A nanobody against a DUF4286 domain-containing protein

The target, a DUF4286 domain-containing protein: MVVYNVTMNVDSGIEKDWFQWMKDIHIKNVIETGYFVDCKVFQLISDEPQGTTYAFQYFADAYEDVLKYQEEHGARLQMEVVSRYGDKVMSFRTMLEQVHQHIG

The starting nanobody, numbered sequentially along its chain: EVQVVESGGGLVQPGGSLRLSCAASGFTSGTTVISIAWYRQAPGNQHERVAIIFPDGVTLYPDSVKGRFTISRDNAKNTGYLQMNSLKSEDTAVYYCARRVIDLSSGEYARYWGQGTQVTVSS

This is the structural model for those sequences.
């Protein structure tokens, strides 16, 4: 299991509109590519004065799926966010491999 | 009730070919199949994904089968296929078809597995 993690810092003035659009449109567009099996969204718990930070964790079965997603769809879907919100949403990407799962 | 049924397994000599089929039925309206994958498991081993086809038509294979196995689909028949050529004894396993779907109205995901079909490569 691999997590394609997209961290976004969003300006407070557009946060409500952006998050609704992310849920209604953008996450669905990413998932409908078929490269990911799930998406979990987390908000950073912080006293940061500069916007709000969210982590969009897209789960894939294999690392190669994420690489192929980036090759086939990555620029288009990144531009979907950039074209709508410009510099009011800043993002960066990390990849995480699951190395253990403890079932409780 | 959703059903996924594999067929086409059997006994074959090394170097031979088999074509597996994965027929699915019982999906509700509003359900979209977003990927079809084939997995195999030999006794004592973990599941290995040997092929996947994505909605955009892109396919991926591990090095162990690349160039020998080909996944395809027929969306009108709701059926996936795995063409296996140049079979080797190490390809002996139970082969499972997995179908990932999304219900577009609810956004809910499900993965459905078939019962498996045995492939035995033996001289």
């Amino acid at each position: 299991m691999v997590v394609y993690n997209v961290t976004m810092n969003v300006d407070s003035g557009i946060e409500k509109d952006w998050f609704q659009w992310m849920k209604d449109i953008h996450i669905k567009n990413v998932i409908e590519t078929g490269y990911f099996v799930d998406c979990k969204v987390f908000q950073l718990i912080s006293d940061e004065p500069q916007g709000t930070t969210y982590a969009f964790q897209y789960f894939a079965d294999a690392y190669e799926d994420v690489l192929k997603y980036q090759e086939e769809h990555g620029a288009r879907l990144q531009m979907e966010v950039v074209s709508r919100y410009g510099d009011k949403v800043m993002s960066f990407r990390t990849m995480l491999e699951q190395v253990h799962q403890h079932i409780g | 009730e959703v059903q996924v049924v594999e067929s086409g397994g059997g006994l074959v000599q090394p170097g031979g070919s088999l074509r597996l089929s994965c027929a699915a039925s019982g999906f509700t309206s509003g359900t979209t199949v977003i990927s079809i994958a084939w997995y195999r498991q030999a006794p004592g081993n973990q599941h290995e994904r040997v092929a996947i086809i994505f909605p955009d038509g892109v396919t991926l294979y591990p090095d162990s089968v690349k160039g020998r196995f080909t996944i395809s689909r027929d969306n009108a028949k709701n059926t996936g296929y795995l063409q296996m050529n140049s079979l080797k004894s190490e390809d002996t396993a139970v082969y499972y078809c997995a179908r990932r779907v999304i219900d577009l109205s609810s956004g809910e995901y499900a993965r459905y597995w078939g019962q498996g079909t045995q492939v035995t490569v033996s001289s």

All structures and binding effects described here are computed, not measured.

(1) F54Y/L60E/L104R: a far worse predicted binder than the starting design, which is the first template. In the template, Phe54 of CDR2 rests against the target's Gly34, Tyr35 and Asp65, and Leu60 against the target's Glu64, Asp65 and Lys68, while Leu104 of CDR3 grazes target Glu32. The mutant cannot be placed reliably on the target. A glutamate beside two acidic residues may be repelled, but any of the three replacements could be responsible, and none is kept.

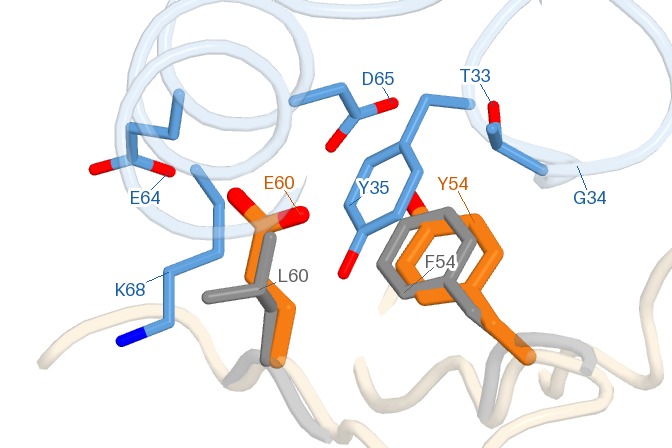
F54Y/L60E overlaid on the template's pose near target Tyr35, Glu64, Asp65 and Lys68, with old side chains gray, new ones orange and target residues blue. Only one of the repeated predictions is pictured each time, with dashes for its possible hydrogen bonds; the description keeps to bonds found in a majority of the models.

(2) Note: P55R/L60I/L104Y is expected to strengthen the complex with the target. Binder Pro55 lies against target Thr33 and Gly34, whereas Arg55 donates a hydrogen bond to the backbone of target Glu32. Ile60 keeps the leucine's partners. Tyr104 turns a glancing contact with Glu32 into packing and a hydrogen bond, and binder Ile102 settles against the same glutamate. Fuller engagement of Glu32 is a plausible reason for the gain, although the credit cannot be divided. This mutant becomes the template.

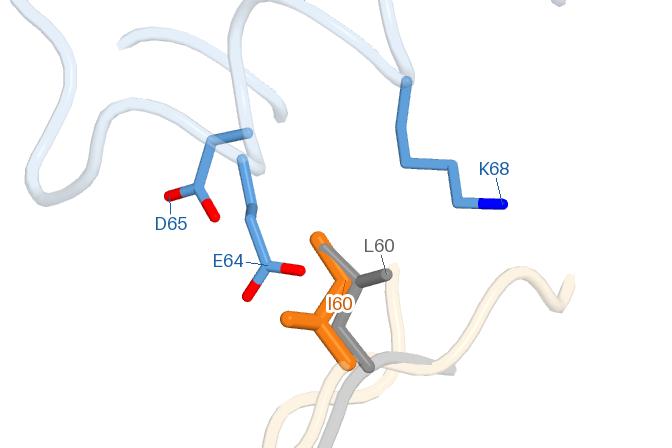
L60I beside target Glu64, Asp65 and Lys68.

(3) The S35Q/I60R/Y104T variant is predicted to lose much of its affinity. Ser35 of CDR1 only brushes target Gly34, but the other two replacements remove a compact hydrophobic group and the phenol that holds target Glu32. No dependable complex emerges to show which matters most, and the template stands.

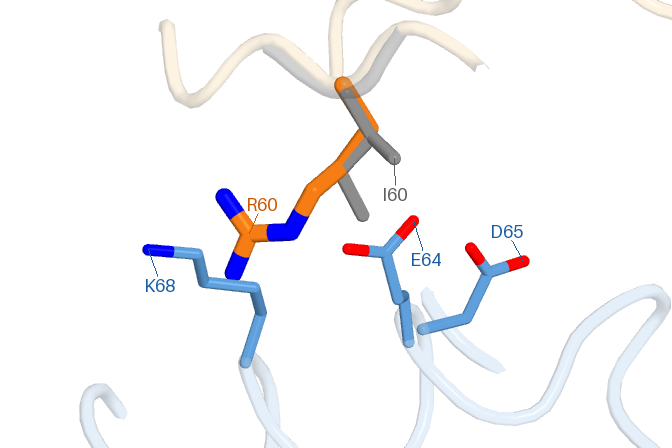
I60R overlaid on the template's pose, with target Glu64, Asp65 and Lys68.

(4) I60N: a much poorer binder in the prediction, with no well-defined binding mode. Binder Ile60 lies on a target helix among Glu64, Asp65 and Lys68. These residues end in charges, but their methylene groups offer a nonpolar surface. Asparagine is not much smaller than isoleucine, so the likely problem is the cost of drawing its amide out of water onto that surface. Ile60 stays.

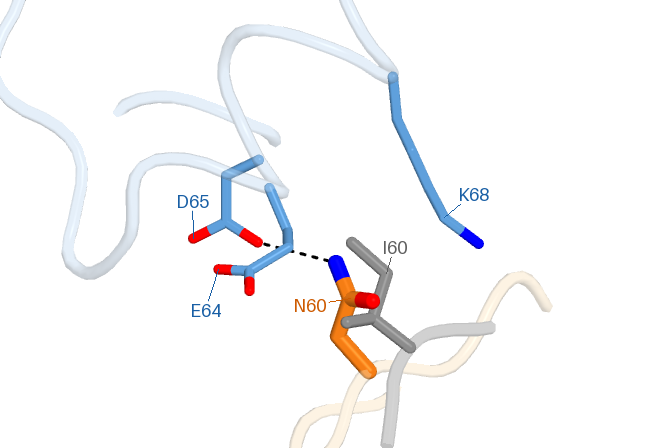
I60N among target Glu64, Asp65 and Lys68.

(5) Note: V58W/Y104H/R111Y is expected to weaken the complex greatly. In the template, Val58 nestles against target Lys68 and Glu72, Tyr104 holds target Glu32, and Arg111 forms a salt bridge with target Asp61. The mutant alters all three sites, and its position on the target is uncertain. Tryptophan may be too large for the valine's place, though its effect is not isolated. The set is dropped.

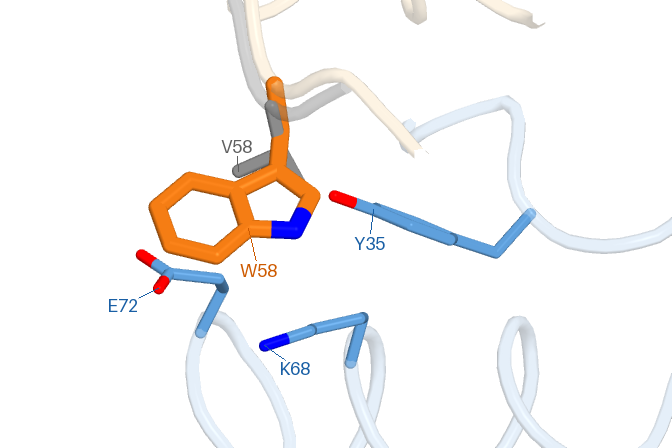
V58W with target Tyr35, Lys68 and Glu72.

(6) The R55G variant suffers a large loss of computed affinity and finds no settled orientation. Glycine has no side chain with which to replace the arginine's hydrogen bond to the backbone of target Glu32. It may also loosen CDR2, which would explain why the original proline, rigid but equally unable to make that bond, supports a defined complex. Arg55 is retained.

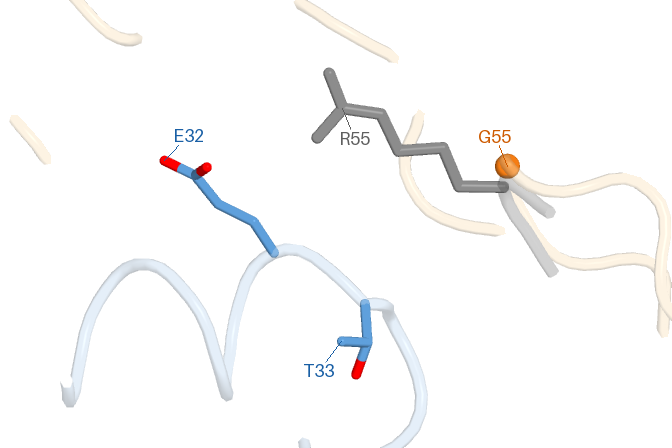
R55G next to target Glu32 and Thr33.

(7) R111K: a better predicted binder. The arginine's salt bridge with target Asp61 disappears, and Lys111 makes no lasting contact with the target. Elsewhere in CDR3, Tyr109 gains packing against target Glu32. The benefit may therefore be indirect, arising from a small adjustment of the loop, and an exposed salt bridge is often worth little because water competes for both charges. Lys111 joins the template.

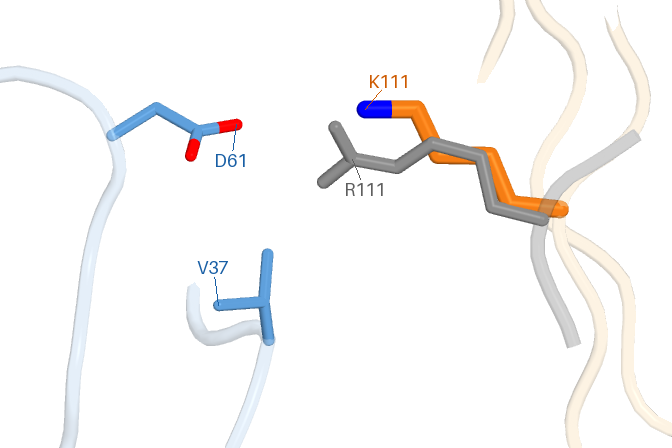
R111K with target Val37 and Asp61.

(8) Note: D56M is expected to weaken the complex severely, leaving no credible bound arrangement. Binder Asp56 makes hydrogen bonds with target Tyr35 and His73 and also lies against that tyrosine, although it sits close to the like charge of target Glu72. Methionine removes the charge conflict but cannot reproduce the carboxylate's hydrogen bonds. These apparently outweigh the repulsion, and Asp56 stays.

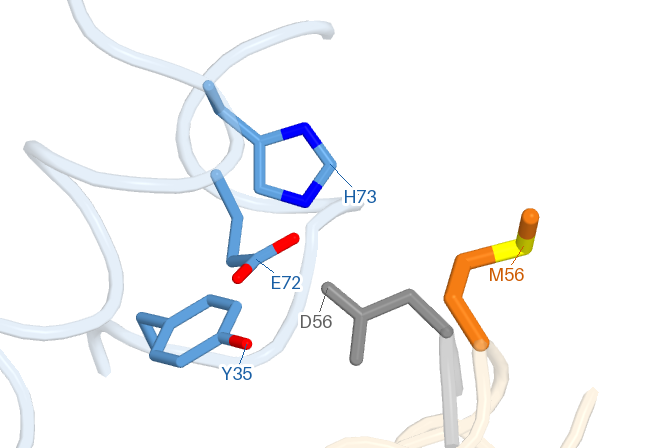
D56M overlaid on the template's pose, with target Tyr35, Glu72 and His73.

(9) The I34L/D56Y/I60R variant loses a great deal of modelled affinity. In the template, Ile34 of CDR1 touches target Gly34, while Asp56 and Ile60 supply hydrogen bonds and nonpolar packing. The mutant's own contacts cannot be trusted. Both CDR2 positions are already known to be sensitive, so the result says little about the leucine, and the template is unchanged.

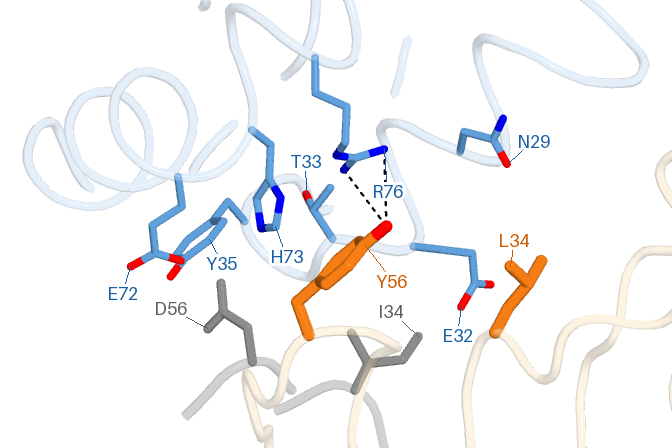
I34L/D56Y with target Glu32, Thr33, Tyr35, Glu72 and His73.

(10) T32V/I60V/K111Y: no appreciable change in predicted binding. Binder positions 32 and 111 have no persistent target contact before or after. Val60, one carbon smaller than isoleucine, keeps target Glu64 but no longer reaches Asp65 or Lys68, and binder Ile34 leaves target Gly34. New salt bridges, from binder Arg49 to target Asp61 and from binder Lys66 to target Glu64, may compensate. The replacements are not carried forward.

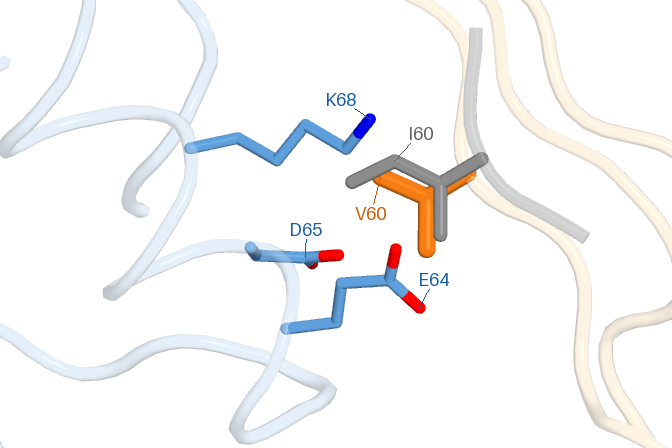
I60V beside target Glu64, Asp65 and Lys68.

(11) Note: R55G/R100K/Y104I is expected to weaken the complex sharply. Arg100 of the template makes hydrogen bonds to the backbone of target Gly34 and Phe36 and leans on Val37. A lysine amine may not span those sites as a guanidinium group does, and isoleucine lacks the hydroxyl that Tyr104 offers target Glu32. However, the mutant has no reliable geometry, and R55G is very damaging alone, so the other two cannot be judged. All three are discarded.

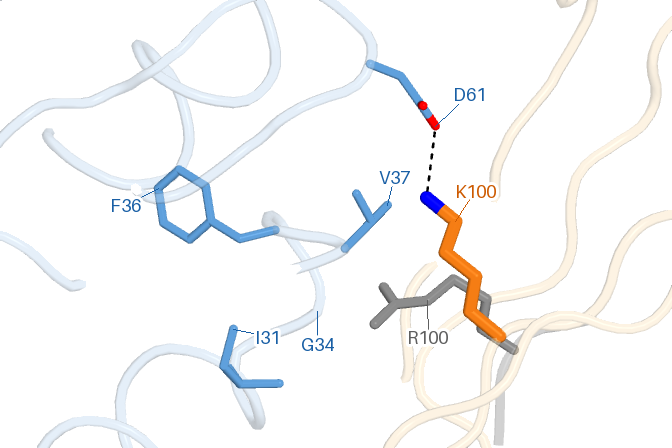
R100K with target Gly34, Phe36, Val37 and Asp61.

(12) The I34L variant gains predicted affinity. Where the binder's isoleucine meets target Gly34, leucine meets target Glu32, and binder Ile102 gives up its own contact with that glutamate. The two side chains are isomers, so the gain probably comes from shape, with the branch one carbon farther from the backbone. This also points to the CDR2 replacements as the source of the loss in mutant 9. Leu34 enters the template.

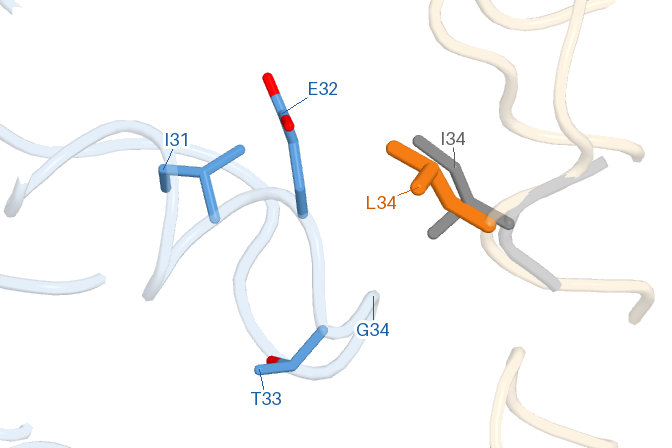
I34L alongside target Ile31, Glu32, Thr33 and Gly34.

(13) S35H/D56Y/I60R: a far weaker binder by computation, with no convincing placement. Histidine adds bulk where binder Ser35 just reaches target Gly34. The other replacements, shared with mutant 9, remove the carboxylate bonded to target Tyr35 and His73 and put a long cation near target Lys68. That shared pair is the likelier cause, and the template stands.

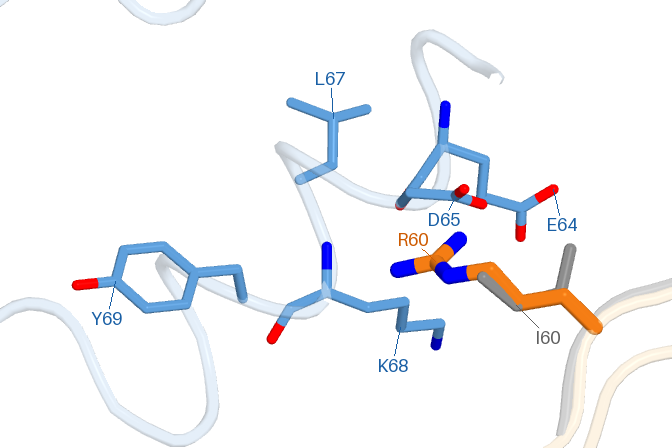
I60R overlaid on the template's pose, with target Glu64, Asp65, Leu67, Lys68 and Tyr69.

(14) Note: R55K/I60V/V101T is expected to leave the strength of the complex essentially unchanged. Binder Lys55 preserves the hydrogen bond to the backbone of target Glu32, suggesting that either long, basic donor serves. Binder position 101 has no regular target partner with either residue. Val60 again touches only target Glu64, and the two salt bridges of mutant 10 reappear. The template is kept.

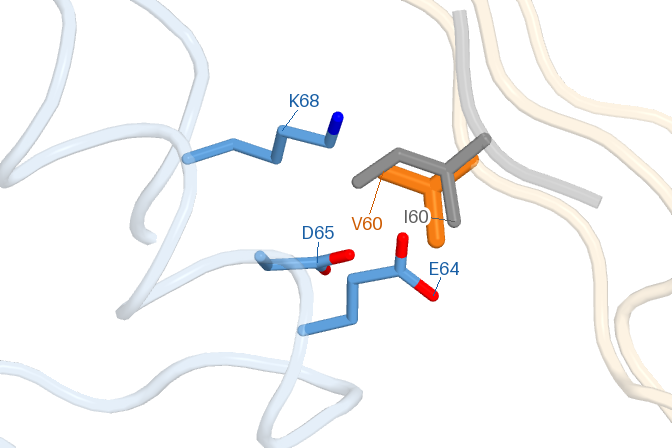
I60V with target Glu64, Asp65 and Lys68.

(15) The V58Y variant shows a steep fall in predicted affinity. Binder Val58 fits against target Lys68 and Glu72, whereas tyrosine abandons both and merely skims target Tyr35. Binder Asp56 is no longer close to Glu72, but any relief of repulsion is evidently insufficient. Together with mutant 5, this suggests a site ill suited to a large aromatic ring. Val58 stays.

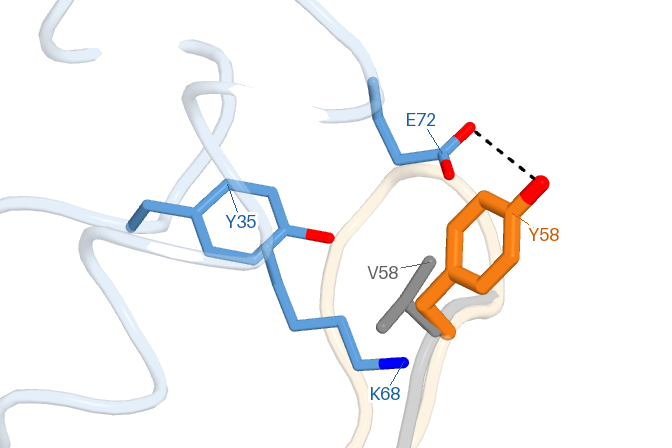
V58Y near target Tyr35, Lys68 and Glu72.

(16) R55W: a much worse binder in the model, with no clear way of sitting on the target. Tryptophan has a hydrogen-bond donor, but it is fixed in a broad, uncharged ring that probably cannot approach the backbone of target Glu32 as arginine and lysine do. Arg55 remains in the template.

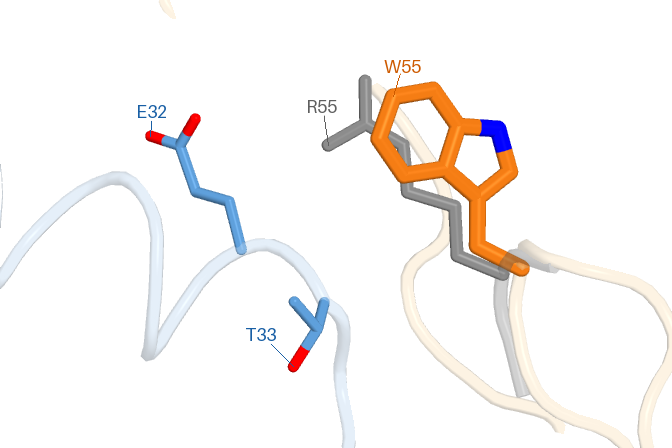
R55W beside target Glu32 and Thr33.

(17) Note: Y109N is expected to weaken the complex. Binder Tyr109 covers target Ile31 and Glu32 and makes a hydrogen bond to the latter, whereas asparagine bonds to the backbone of target Val37. Binder Arg100 loses its hydrogen bonds to the backbone of target Gly34 and Phe36 and, along with Lys111, pairs with target Asp61. Binder Leu34 gains contact with target Gly34. The new interactions seem not to repay the lost ring packing and backbone bonds, so Tyr109 is retained.

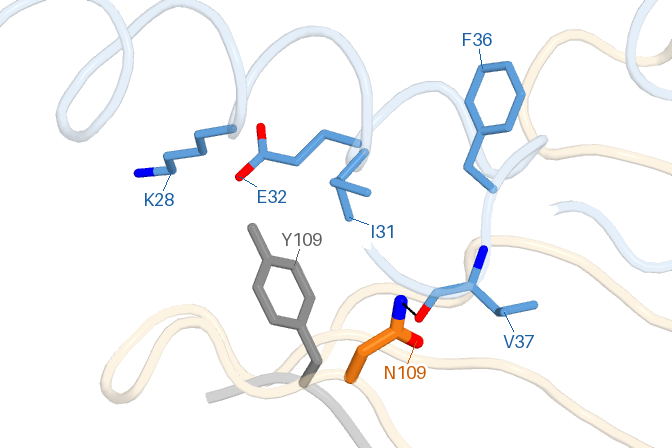
Y109N with target Ile31, Glu32, Phe36 and Val37.

(18) The F54W/D56V/I60Q variant is computed to lose affinity heavily. It enlarges the ring that meets target Gly34, Tyr35 and Asp65, removes the hydrogen-bonding partner of target Tyr35 and His73, and puts an amide in place of binder Ile60. The bound structure is too uncertain to separate these effects, although the last two echo mutants 8 and 4. None is adopted.

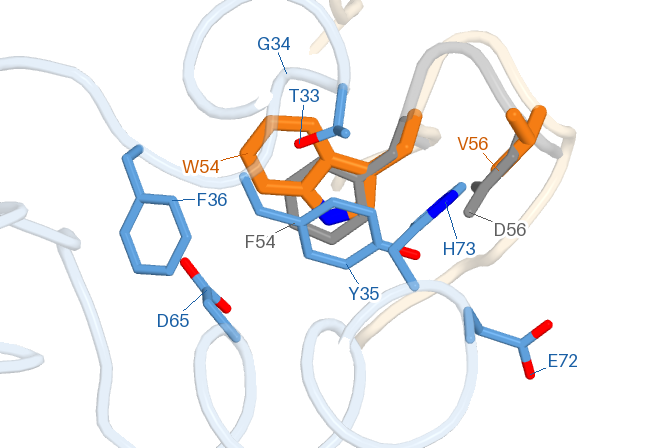
F54W/D56V overlaid on the template's pose, with target Gly34, Tyr35, Asp65, Glu72 and His73.

(19) F54Y: a worse predicted binder. The ring still lies on target Gly34 and Tyr35, but a hydrogen bond replaces its packing against target Asp65. Binder Arg49 gains a salt bridge with target Asp61, and binder Arg55 comes to rest on target Thr33. These contacts do not readily explain the loss, though removing water from the hydroxyl may cost more than the new bond returns. Phe54 stays.

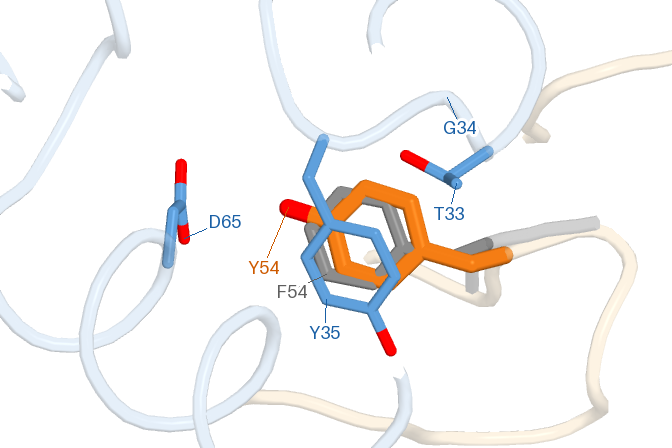
F54Y with target Thr33, Gly34, Tyr35 and Asp65.

The best design overall is mutant 12, which carries I34L/P55R/L60I/L104Y/R111K relative to the start. It is predicted to bind far better than the starting nanobody, and its interface is modelled with confidence.

Its sequence: EVQVVESGGGLVQPGGSLRLSCAASGFTSGTTVLSIAWYRQAPGNQHERVAIIFRDGVTIYPDSVKGRFTISRDNAKNTGYLQMNSLKSEDTAVYYCARRVIDYSSGEYAKYWGQGTQVTVSS

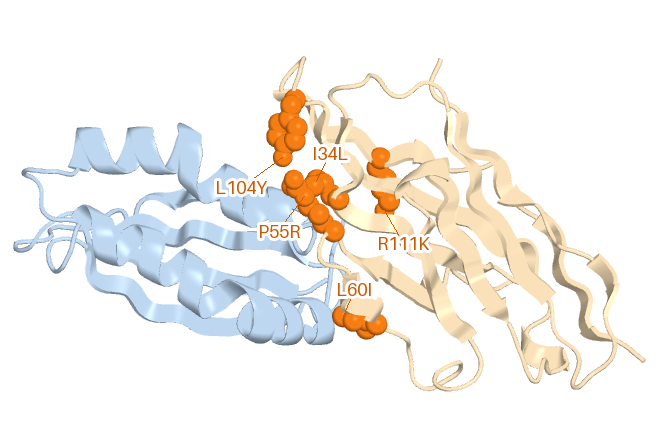
The whole final complex, with the target pale blue, the binder pale orange and the side chains that differ from the start as orange spheres.

The predictions favor a binder whose CDR2 fits closely around target Tyr35 and the helical face from Glu64 to His73. On the binder, this means phenylalanine at 54, a long basic donor such as arginine or lysine at 55, aspartate at 56 despite the neighboring target glutamate, compact valine at 58, and an aliphatic residue such as isoleucine at 60. Framework Arg49, which is never varied, adds a salt bridge to target Asp65.

They also favor surrounding target Glu32 with the binder's Leu34, Tyr104 and Tyr109, while binder Arg100 holds the target backbone at Gly34 and Phe36. Single replacements support Leu34 and Tyr109, whereas the case for Tyr104 and Arg100 rests on contacts and combined mutants. At binder position 111, lysine is preferred to arginine even without a steady contact.

The predictions disfavor glycine or tryptophan at binder position 55, loss of the carboxylate at 56, large rings at 58, polar or charged residues at 60, tyrosine at 54 and asparagine at 109. Additional salt bridges to target Asp61 bring no evident advantage. Although this surface is rich in charged residues, it appears to reward close fit and well-placed hydrogen bonds more than further pairing of charges.